Antibody design against a helix-turn-helix domain-containing protein from Ligilactobacillus ruminis

The target, possibly a single domain of this protein, had the sequence: MLNLNELKAERIRRGYSVEGLAQKMGHRKDWIYRRESGQATLGAYEFIEICQAMGCTEEETFSLFARLSHNWDKKGEDNLIHQ

The starting binder was an antibody Fv with heavy and light variable domains: VH: QVQLQESGPGLVKPSETLSLTCTVSGGSISGVELFWGWIRQPPGKGLEWIGSIFYSGFADYNPSLKSRVTISVDTSKNQFSLKMNSMTAADTAVYYCARAIFRDTDSPSGSGYRPLDYWGQGTLVTVSS VL: QSALTQPPSVSGAPGQRVAISCTGSSADVLSRNPVHWYQQLPRTAPKLLIYGNSNRPSGVPDRFSGSQSGTSASLVITGLQPEDEADYFCQSFDRESFIAVFGTGTKVTVL

Numbering runs sequentially along each chain. Binder residues are marked heavy or light, and all others belong to the target. All structures and outcomes were computed, so experiments might show something different.

The site was a target helix bearing Asn5, Glu6, Lys8, Ala9, Ile12, Arg13 and Arg14, followed by a loop from Gly15 to Ser17. Heavy CDR1 and CDR2 lay along the helix, while heavy and light CDR3 met its end and the loop. Each variant was built on and compared with the template, the best design so far.

Variant 1 combined heavy Ser56Met and heavy Arg114Gly. The serine had hydrogen-bonded to Glu6, and the arginine to the backbone of Arg13. With these changes, binding would probably be severely compromised. The binder could not be placed reliably, so the loss of those bonds was only a possible explanation.

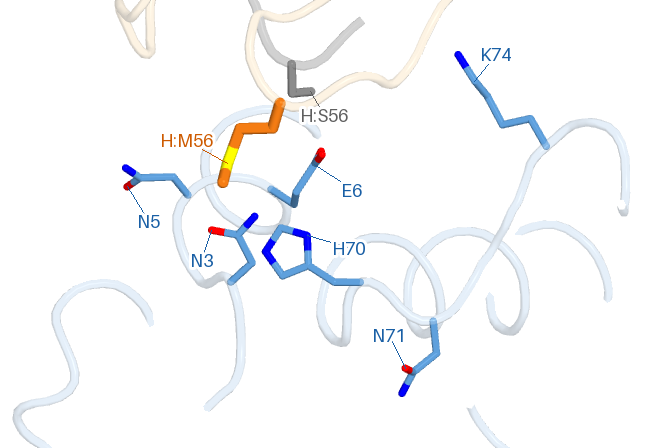
Heavy Ser56Met near target Asn5 and Glu6, with the old side chain gray, the new one orange and target residues blue. Only one of the repeated predictions is pictured each time, with dashes for its possible hydrogen bonds; some don't hold up in repeat predictions, and the text doesn't count them.

Variant 2 paired heavy Asp104Glu with light Arg95Asp. The aspartate had grazed Ser17 and Val18, while the arginine had hydrogen-bonded to the Gly15 backbone. This binder was predicted to outperform the template and replaced it. Heavy Glu104 formed a salt bridge with Arg11, rested against Val18 and hydrogen-bonded to its backbone, while light Asp95 made no lasting contact. Glutamate's extra reach plausibly helped, although neither change was tested alone.

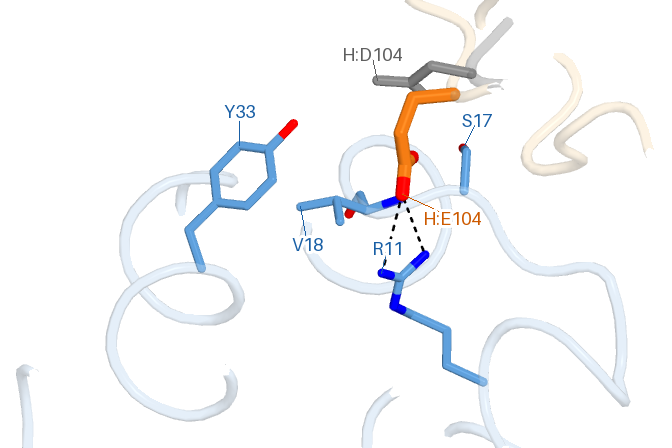
Heavy Asp104Glu with target Arg11, Ser17 and Val18.

Variant 3 introduced heavy Gly112Ala, where glycine had made a backbone-to-backbone hydrogen bond with Gly15. Adding this change was expected to weaken binding. Alanine kept the bond and touched Tyr16 and Ser17, but heavy Phe102 lost contact with Gly15. Even a methyl group may have disturbed the close fit between the loops.

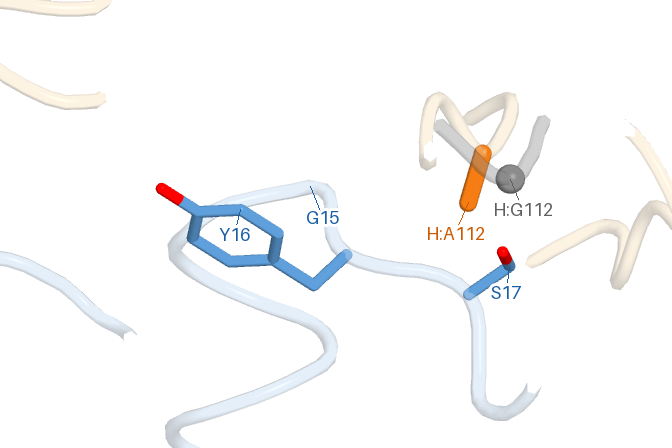
Heavy Gly112Ala beside target Gly15, Tyr16 and Ser17.

Variant 4 carried heavy Asp106Trp and heavy Ser107Ala. The aspartate had formed a salt bridge with Lys29, whereas the serine had no stable partner. If these changes were made, binding would probably suffer. Neither new residue engaged the target steadily, suggesting that a useful charge pair had been given up without compensation.

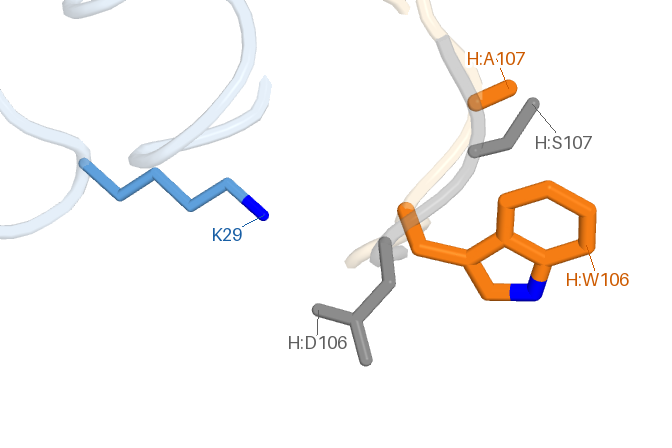
Heavy Asp106Trp and Ser107Ala with target Lys29.

Variant 5 joined heavy Arg114Phe to light Phe98Lys. In this template the arginine only brushed Ile12 and Arg13, while the phenylalanine lay against Arg13 and Arg14. The variant underperformed the template in prediction. Heavy Phe114 met Ile12 and Gly15, but light Lys98 held no steady contact, and heavy CDR2 lost hydrogen bonds to Asn5 and Glu6. A positive lysine was probably ill suited to a surface of arginines.

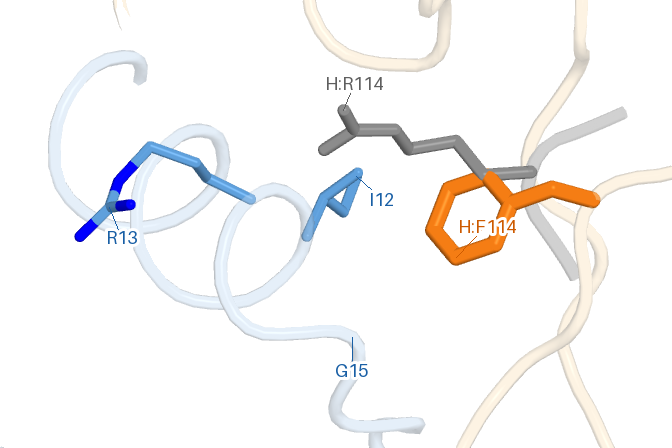
Heavy Arg114Phe near target Ile12, Arg13 and Gly15.

Variant 6 combined heavy Phe102Gln and heavy Glu104Gln. The ring had covered Ile12 and Gly15, and the glutamate had held Arg11 and Val18. Together the changes were expected to make binding much weaker. Heavy Gln102 retained only Ile12, heavy Gln104 moved to Ser17, and the binder shifted. Losing the ring, the charge or both could have been responsible.

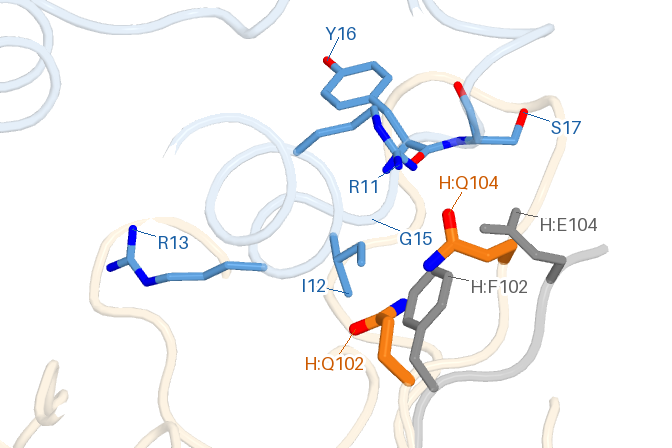
Heavy Phe102Gln and Glu104Gln near target Arg11, Ile12, Gly15 and Ser17, with the old binder overlaid on the new pose.

Variant 7 carried heavy Phe102Gln alone, replacing the ring over Ile12 and Gly15. With this change, binding would probably be greatly impaired. The binder again shifted, heavy Phe35 left Ile12, and heavy Glu33 lost its salt bridge to Lys8. The hydrophobic ring appeared to anchor the interface in a way that a polar amide could not.

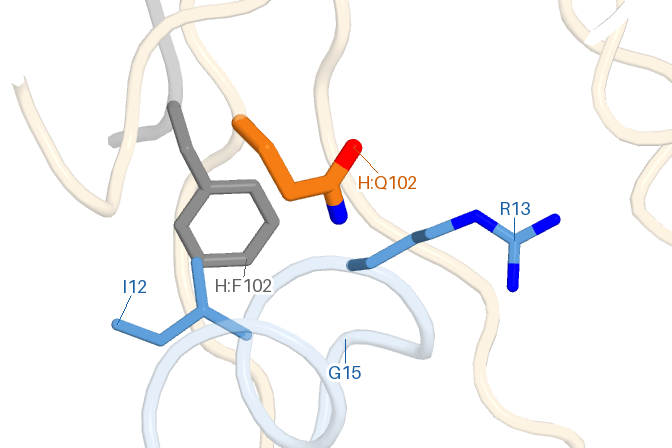
Heavy Phe102Gln near target Ile12, Arg13 and Gly15, with the old binder overlaid on the new pose.

Variant 8 paired heavy Phe54Leu with light Phe98Trp. The heavy-chain ring had touched Glu6 and Ala9, and the light-chain ring Arg13 and Arg14. This binder was predicted to perform like the template, which was retained. Leucine only skimmed Ala9 and Arg67, while tryptophan kept contact with both Arg13 and Arg14, suggesting that another aromatic face could serve there.

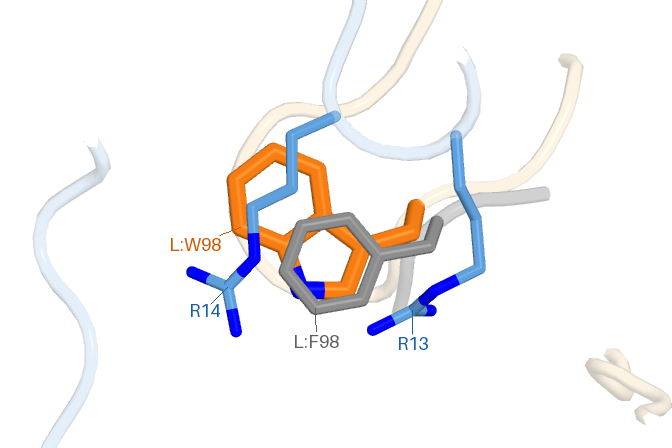
Light Phe98Trp beside target Arg13 and Arg14.

Variant 9 introduced heavy Tyr55Arg, where tyrosine had hydrogen-bonded to Asn5. The change was expected to make little difference to binding and was not kept. Arginine formed a salt bridge with Glu6, but heavy Ser56 lost its bond to that residue and nearby packing loosened. Gains and losses may have cancelled.

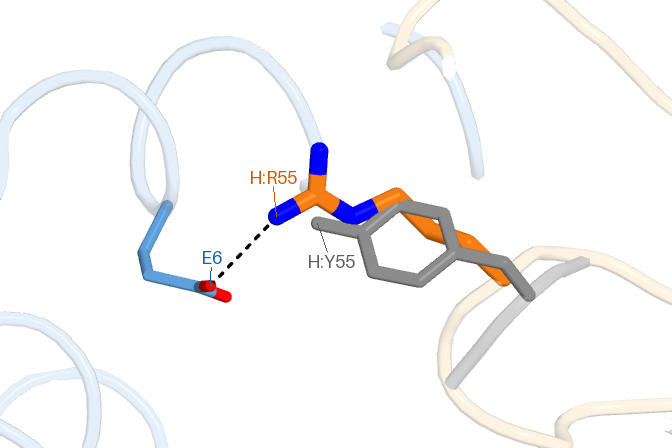
Heavy Tyr55Arg and target Glu6, with the old binder overlaid on the new pose.

Variant 10 carried heavy Glu33Ser and heavy Phe102Met. The glutamate had paired with Lys8, and the ring had covered Ile12 and Gly15. If both were replaced, binding would probably fall sharply. Serine scarcely reached Lys8 and Ile12, while methionine touched Ile12 and Ser17. A flexible hydrophobic chain may have been a poor substitute for the ring, though the missing salt bridge could also have mattered.

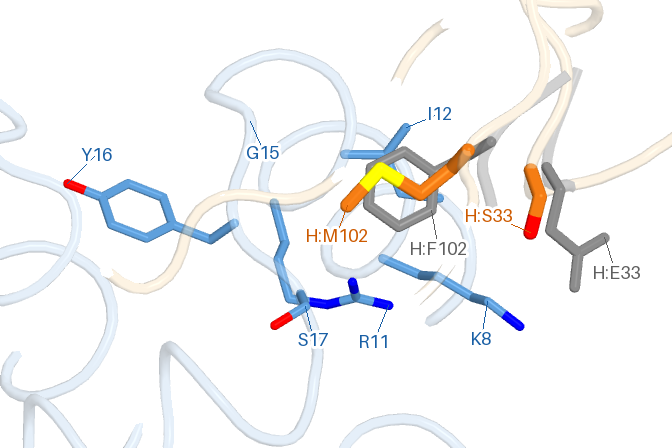
Heavy Glu33Ser and Phe102Met with target Lys8, Ile12, Gly15 and Ser17.

Variant 11 combined heavy Glu33Tyr and heavy Gly112Thr, changing the partners of Lys8 and the Gly15 backbone, respectively. It was predicted to underperform the template. Tyrosine hydrogen-bonded to Lys8 and touched Ile12. Threonine bonded to Gly15 and pressed along the target loop, but heavy Gly110 lost its backbone bond to Ser17. Crowding between the loops was again a plausible cause.

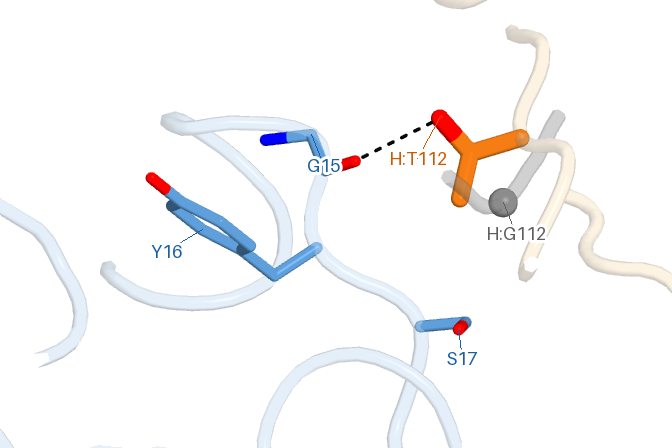
Heavy Gly112Thr beside target Gly15, Tyr16 and Ser17.

Variant 12 introduced heavy Ser111Asp, where serine had lightly touched Gly15 and Ser17. Adding it was expected to weaken binding. Aspartate made equally faint contact, and heavy Glu104 lost its bond to the Val18 backbone. An unpartnered charge may have been costly, though the contacts gave no firm explanation.

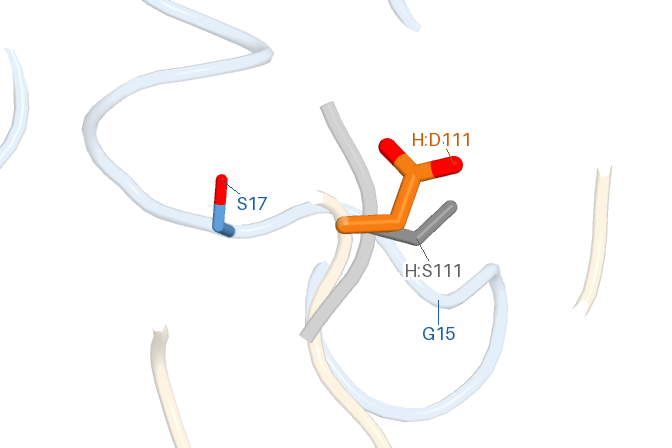
Heavy Ser111Asp near target Gly15 and Ser17.

Variant 13 paired heavy Phe58Met with heavy Asp60Tyr. The ring had lain against Arg13 and Arg67, and the aspartate had formed a salt bridge with Arg13. With these changes, binding would probably be compromised. Methionine touched only Arg13, to which tyrosine offered a hydrogen bond. That arginine seemed better served by a ring and a negative charge.

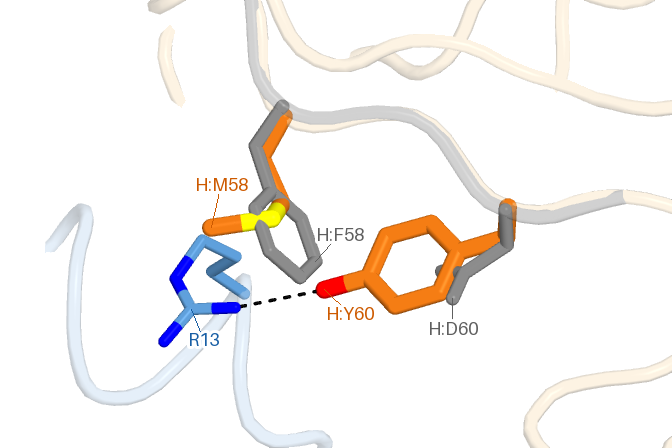
Heavy Phe58Met and Asp60Tyr around target Arg13, with the old binder overlaid on the new pose.

Variant 14 carried heavy Phe58Leu and heavy Gly112Ser, replacing the ring against Arg13 and Arg67 and the glycine bonded to Gly15. This binder fell below the template in prediction. Leucine still reached both arginines and serine added a hydrogen bond to Gly15, but heavy Phe102 lost Gly15. The resemblance to heavy Gly112Ala suggested that a side chain there was again the problem.

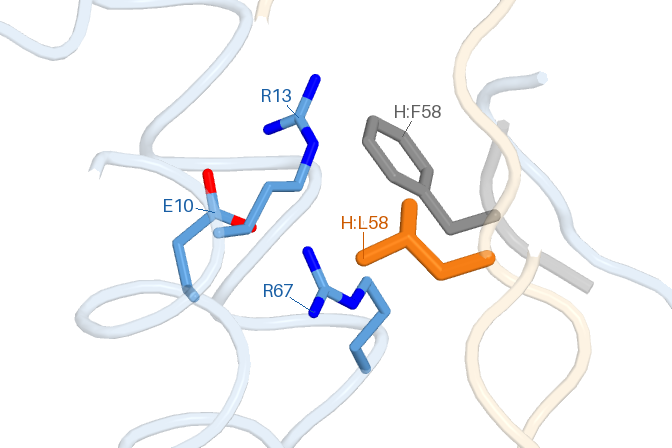
Heavy Phe58Leu with target Glu10, Arg13 and Arg67.

Variant 15 joined heavy Glu104Ser to light Phe98Trp. The glutamate had held Arg11 and Val18, and the ring Arg13 and Arg14. These changes were expected to make binding far weaker. No dependable model of the complex emerged. Since the tryptophan had been tolerated in variant 8, losing glutamate's reach and charge was the likelier cause.

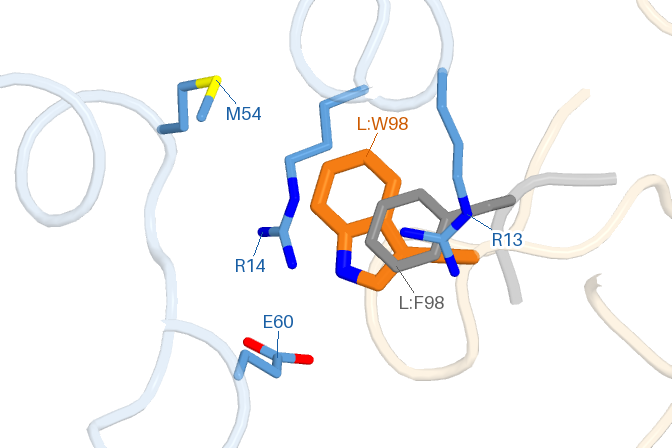
Light Phe98Trp with target Arg13, Arg14, Met54 and Glu60.

Variant 16 introduced heavy Phe54Met, where the ring had touched Glu6 and Ala9. With this change, binding would probably improve, and the variant became the template. Methionine rested on Ala9, heavy Val32 moved from Asn5 to Ala9, and light Phe93 gained Gly15, although heavy Tyr55 lost its bond to Asn5. The flexible, unbranched chain may have fitted the helix better than phenylalanine or leucine.

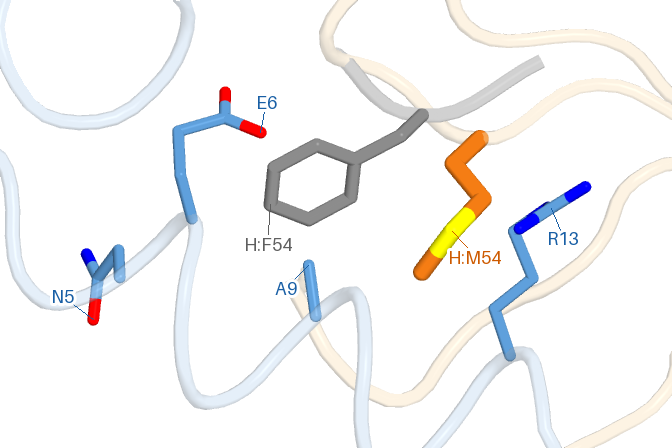
Heavy Phe54Met near target Asn5, Glu6, Ala9 and Arg13.

Variant 17 combined heavy Asp60Trp and heavy Phe102Glu. The aspartate had paired with Arg13, and the ring had by now spanned Ile12, Gly15 and Tyr16. This binder was predicted to fall far short of the template. Its placement was too uncertain to assign contacts, but removing a salt bridge while putting a charge beside hydrophobic Ile12 was probably costly.

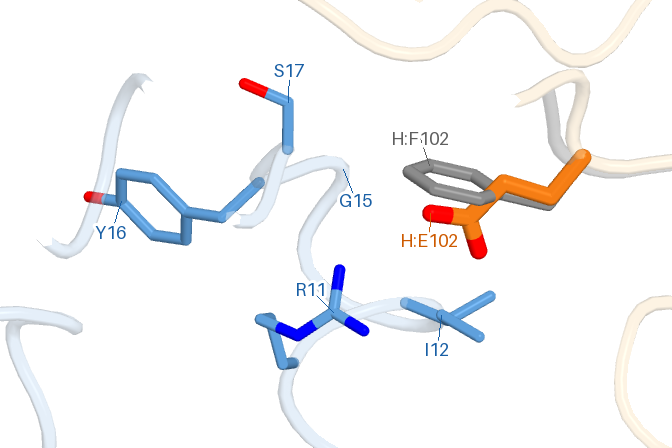
Heavy Phe102Glu near target Ile12, Gly15 and Tyr16, with the variant overlaid on the earlier pose.

Variant 18 paired heavy Ser111Phe with heavy Pro115Ile. The serine had grazed Gly15 and Ser17, and the proline had no persistent contact. Adding these changes was expected to tighten binding, and both were kept. The new ring lay against Gly15 and Tyr16, and heavy Arg114 gained a hydrogen bond to the Ile12 backbone. The added packing probably helped, though isoleucine, itself without steady contact, might have contributed by reshaping the loop.

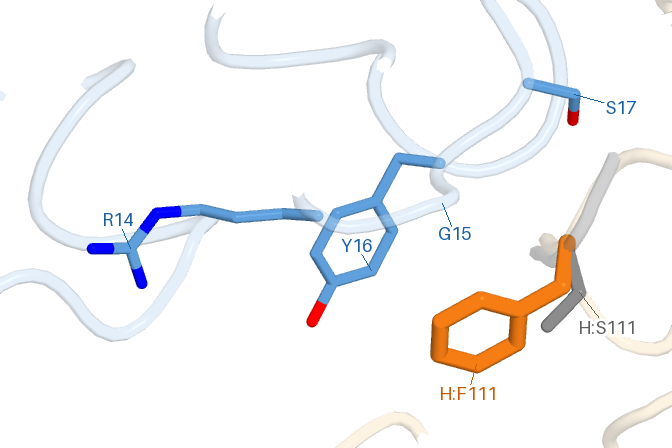
Heavy Ser111Phe beside target Arg14, Gly15, Tyr16 and Ser17.

The best design overall carried heavy Phe54Met, Asp104Glu, Ser111Phe and Pro115Ile together with light Arg95Asp, and was predicted to bind far better than the starting antibody. Its sequence was: VH: QVQLQESGPGLVKPSETLSLTCTVSGGSISGVELFWGWIRQPPGKGLEWIGSIMYSGFADYNPSLKSRVTISVDTSKNQFSLKMNSMTAADTAVYYCARAIFRETDSPSGFGYRILDYWGQGTLVTVSS VL: QSALTQPPSVSGAPGQRVAISCTGSSADVLSRNPVHWYQQLPRTAPKLLIYGNSNRPSGVPDRFSGSQSGTSASLVITGLQPEDEADYFCQSFDDESFIAVFGTGTKVTVL

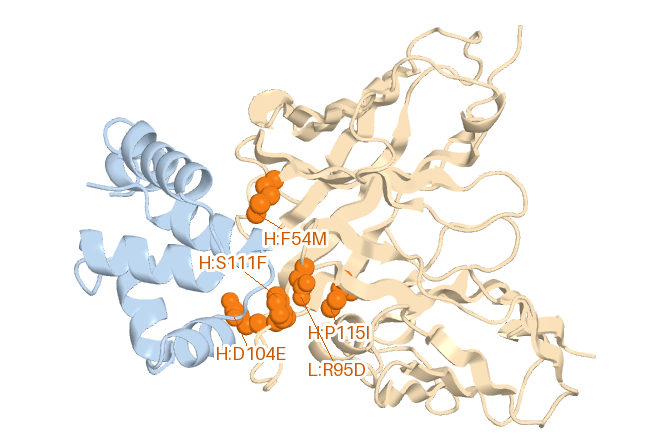
The final complex, with the target pale blue, the binder pale orange and the changed side chains as orange spheres.

The predictions favored a binder that covered the target's helix and adjoining loop with nonpolar groups. An aromatic ring at heavy 102, over Ile12 and Gly15, had the clearest support, and flexible methionine suited heavy 54 beside Ala9. Paired changes also pointed to rings at heavy 58 and light 98 against the target's arginines, and at heavy 111 against Gly15 and Tyr16. Around these, the models preferred acids within reach of basic residues: heavy Asp60 for Arg13, heavy Glu104 for Arg11 and heavy Asp106 for Lys29.

They also favored glycine at heavy 112, where the two backbones met. Designs fared worse when they added a side chain there, removed the heavy Phe102 ring, gave up those salt bridges, or carried aspartate at heavy 111 or lysine at light 98.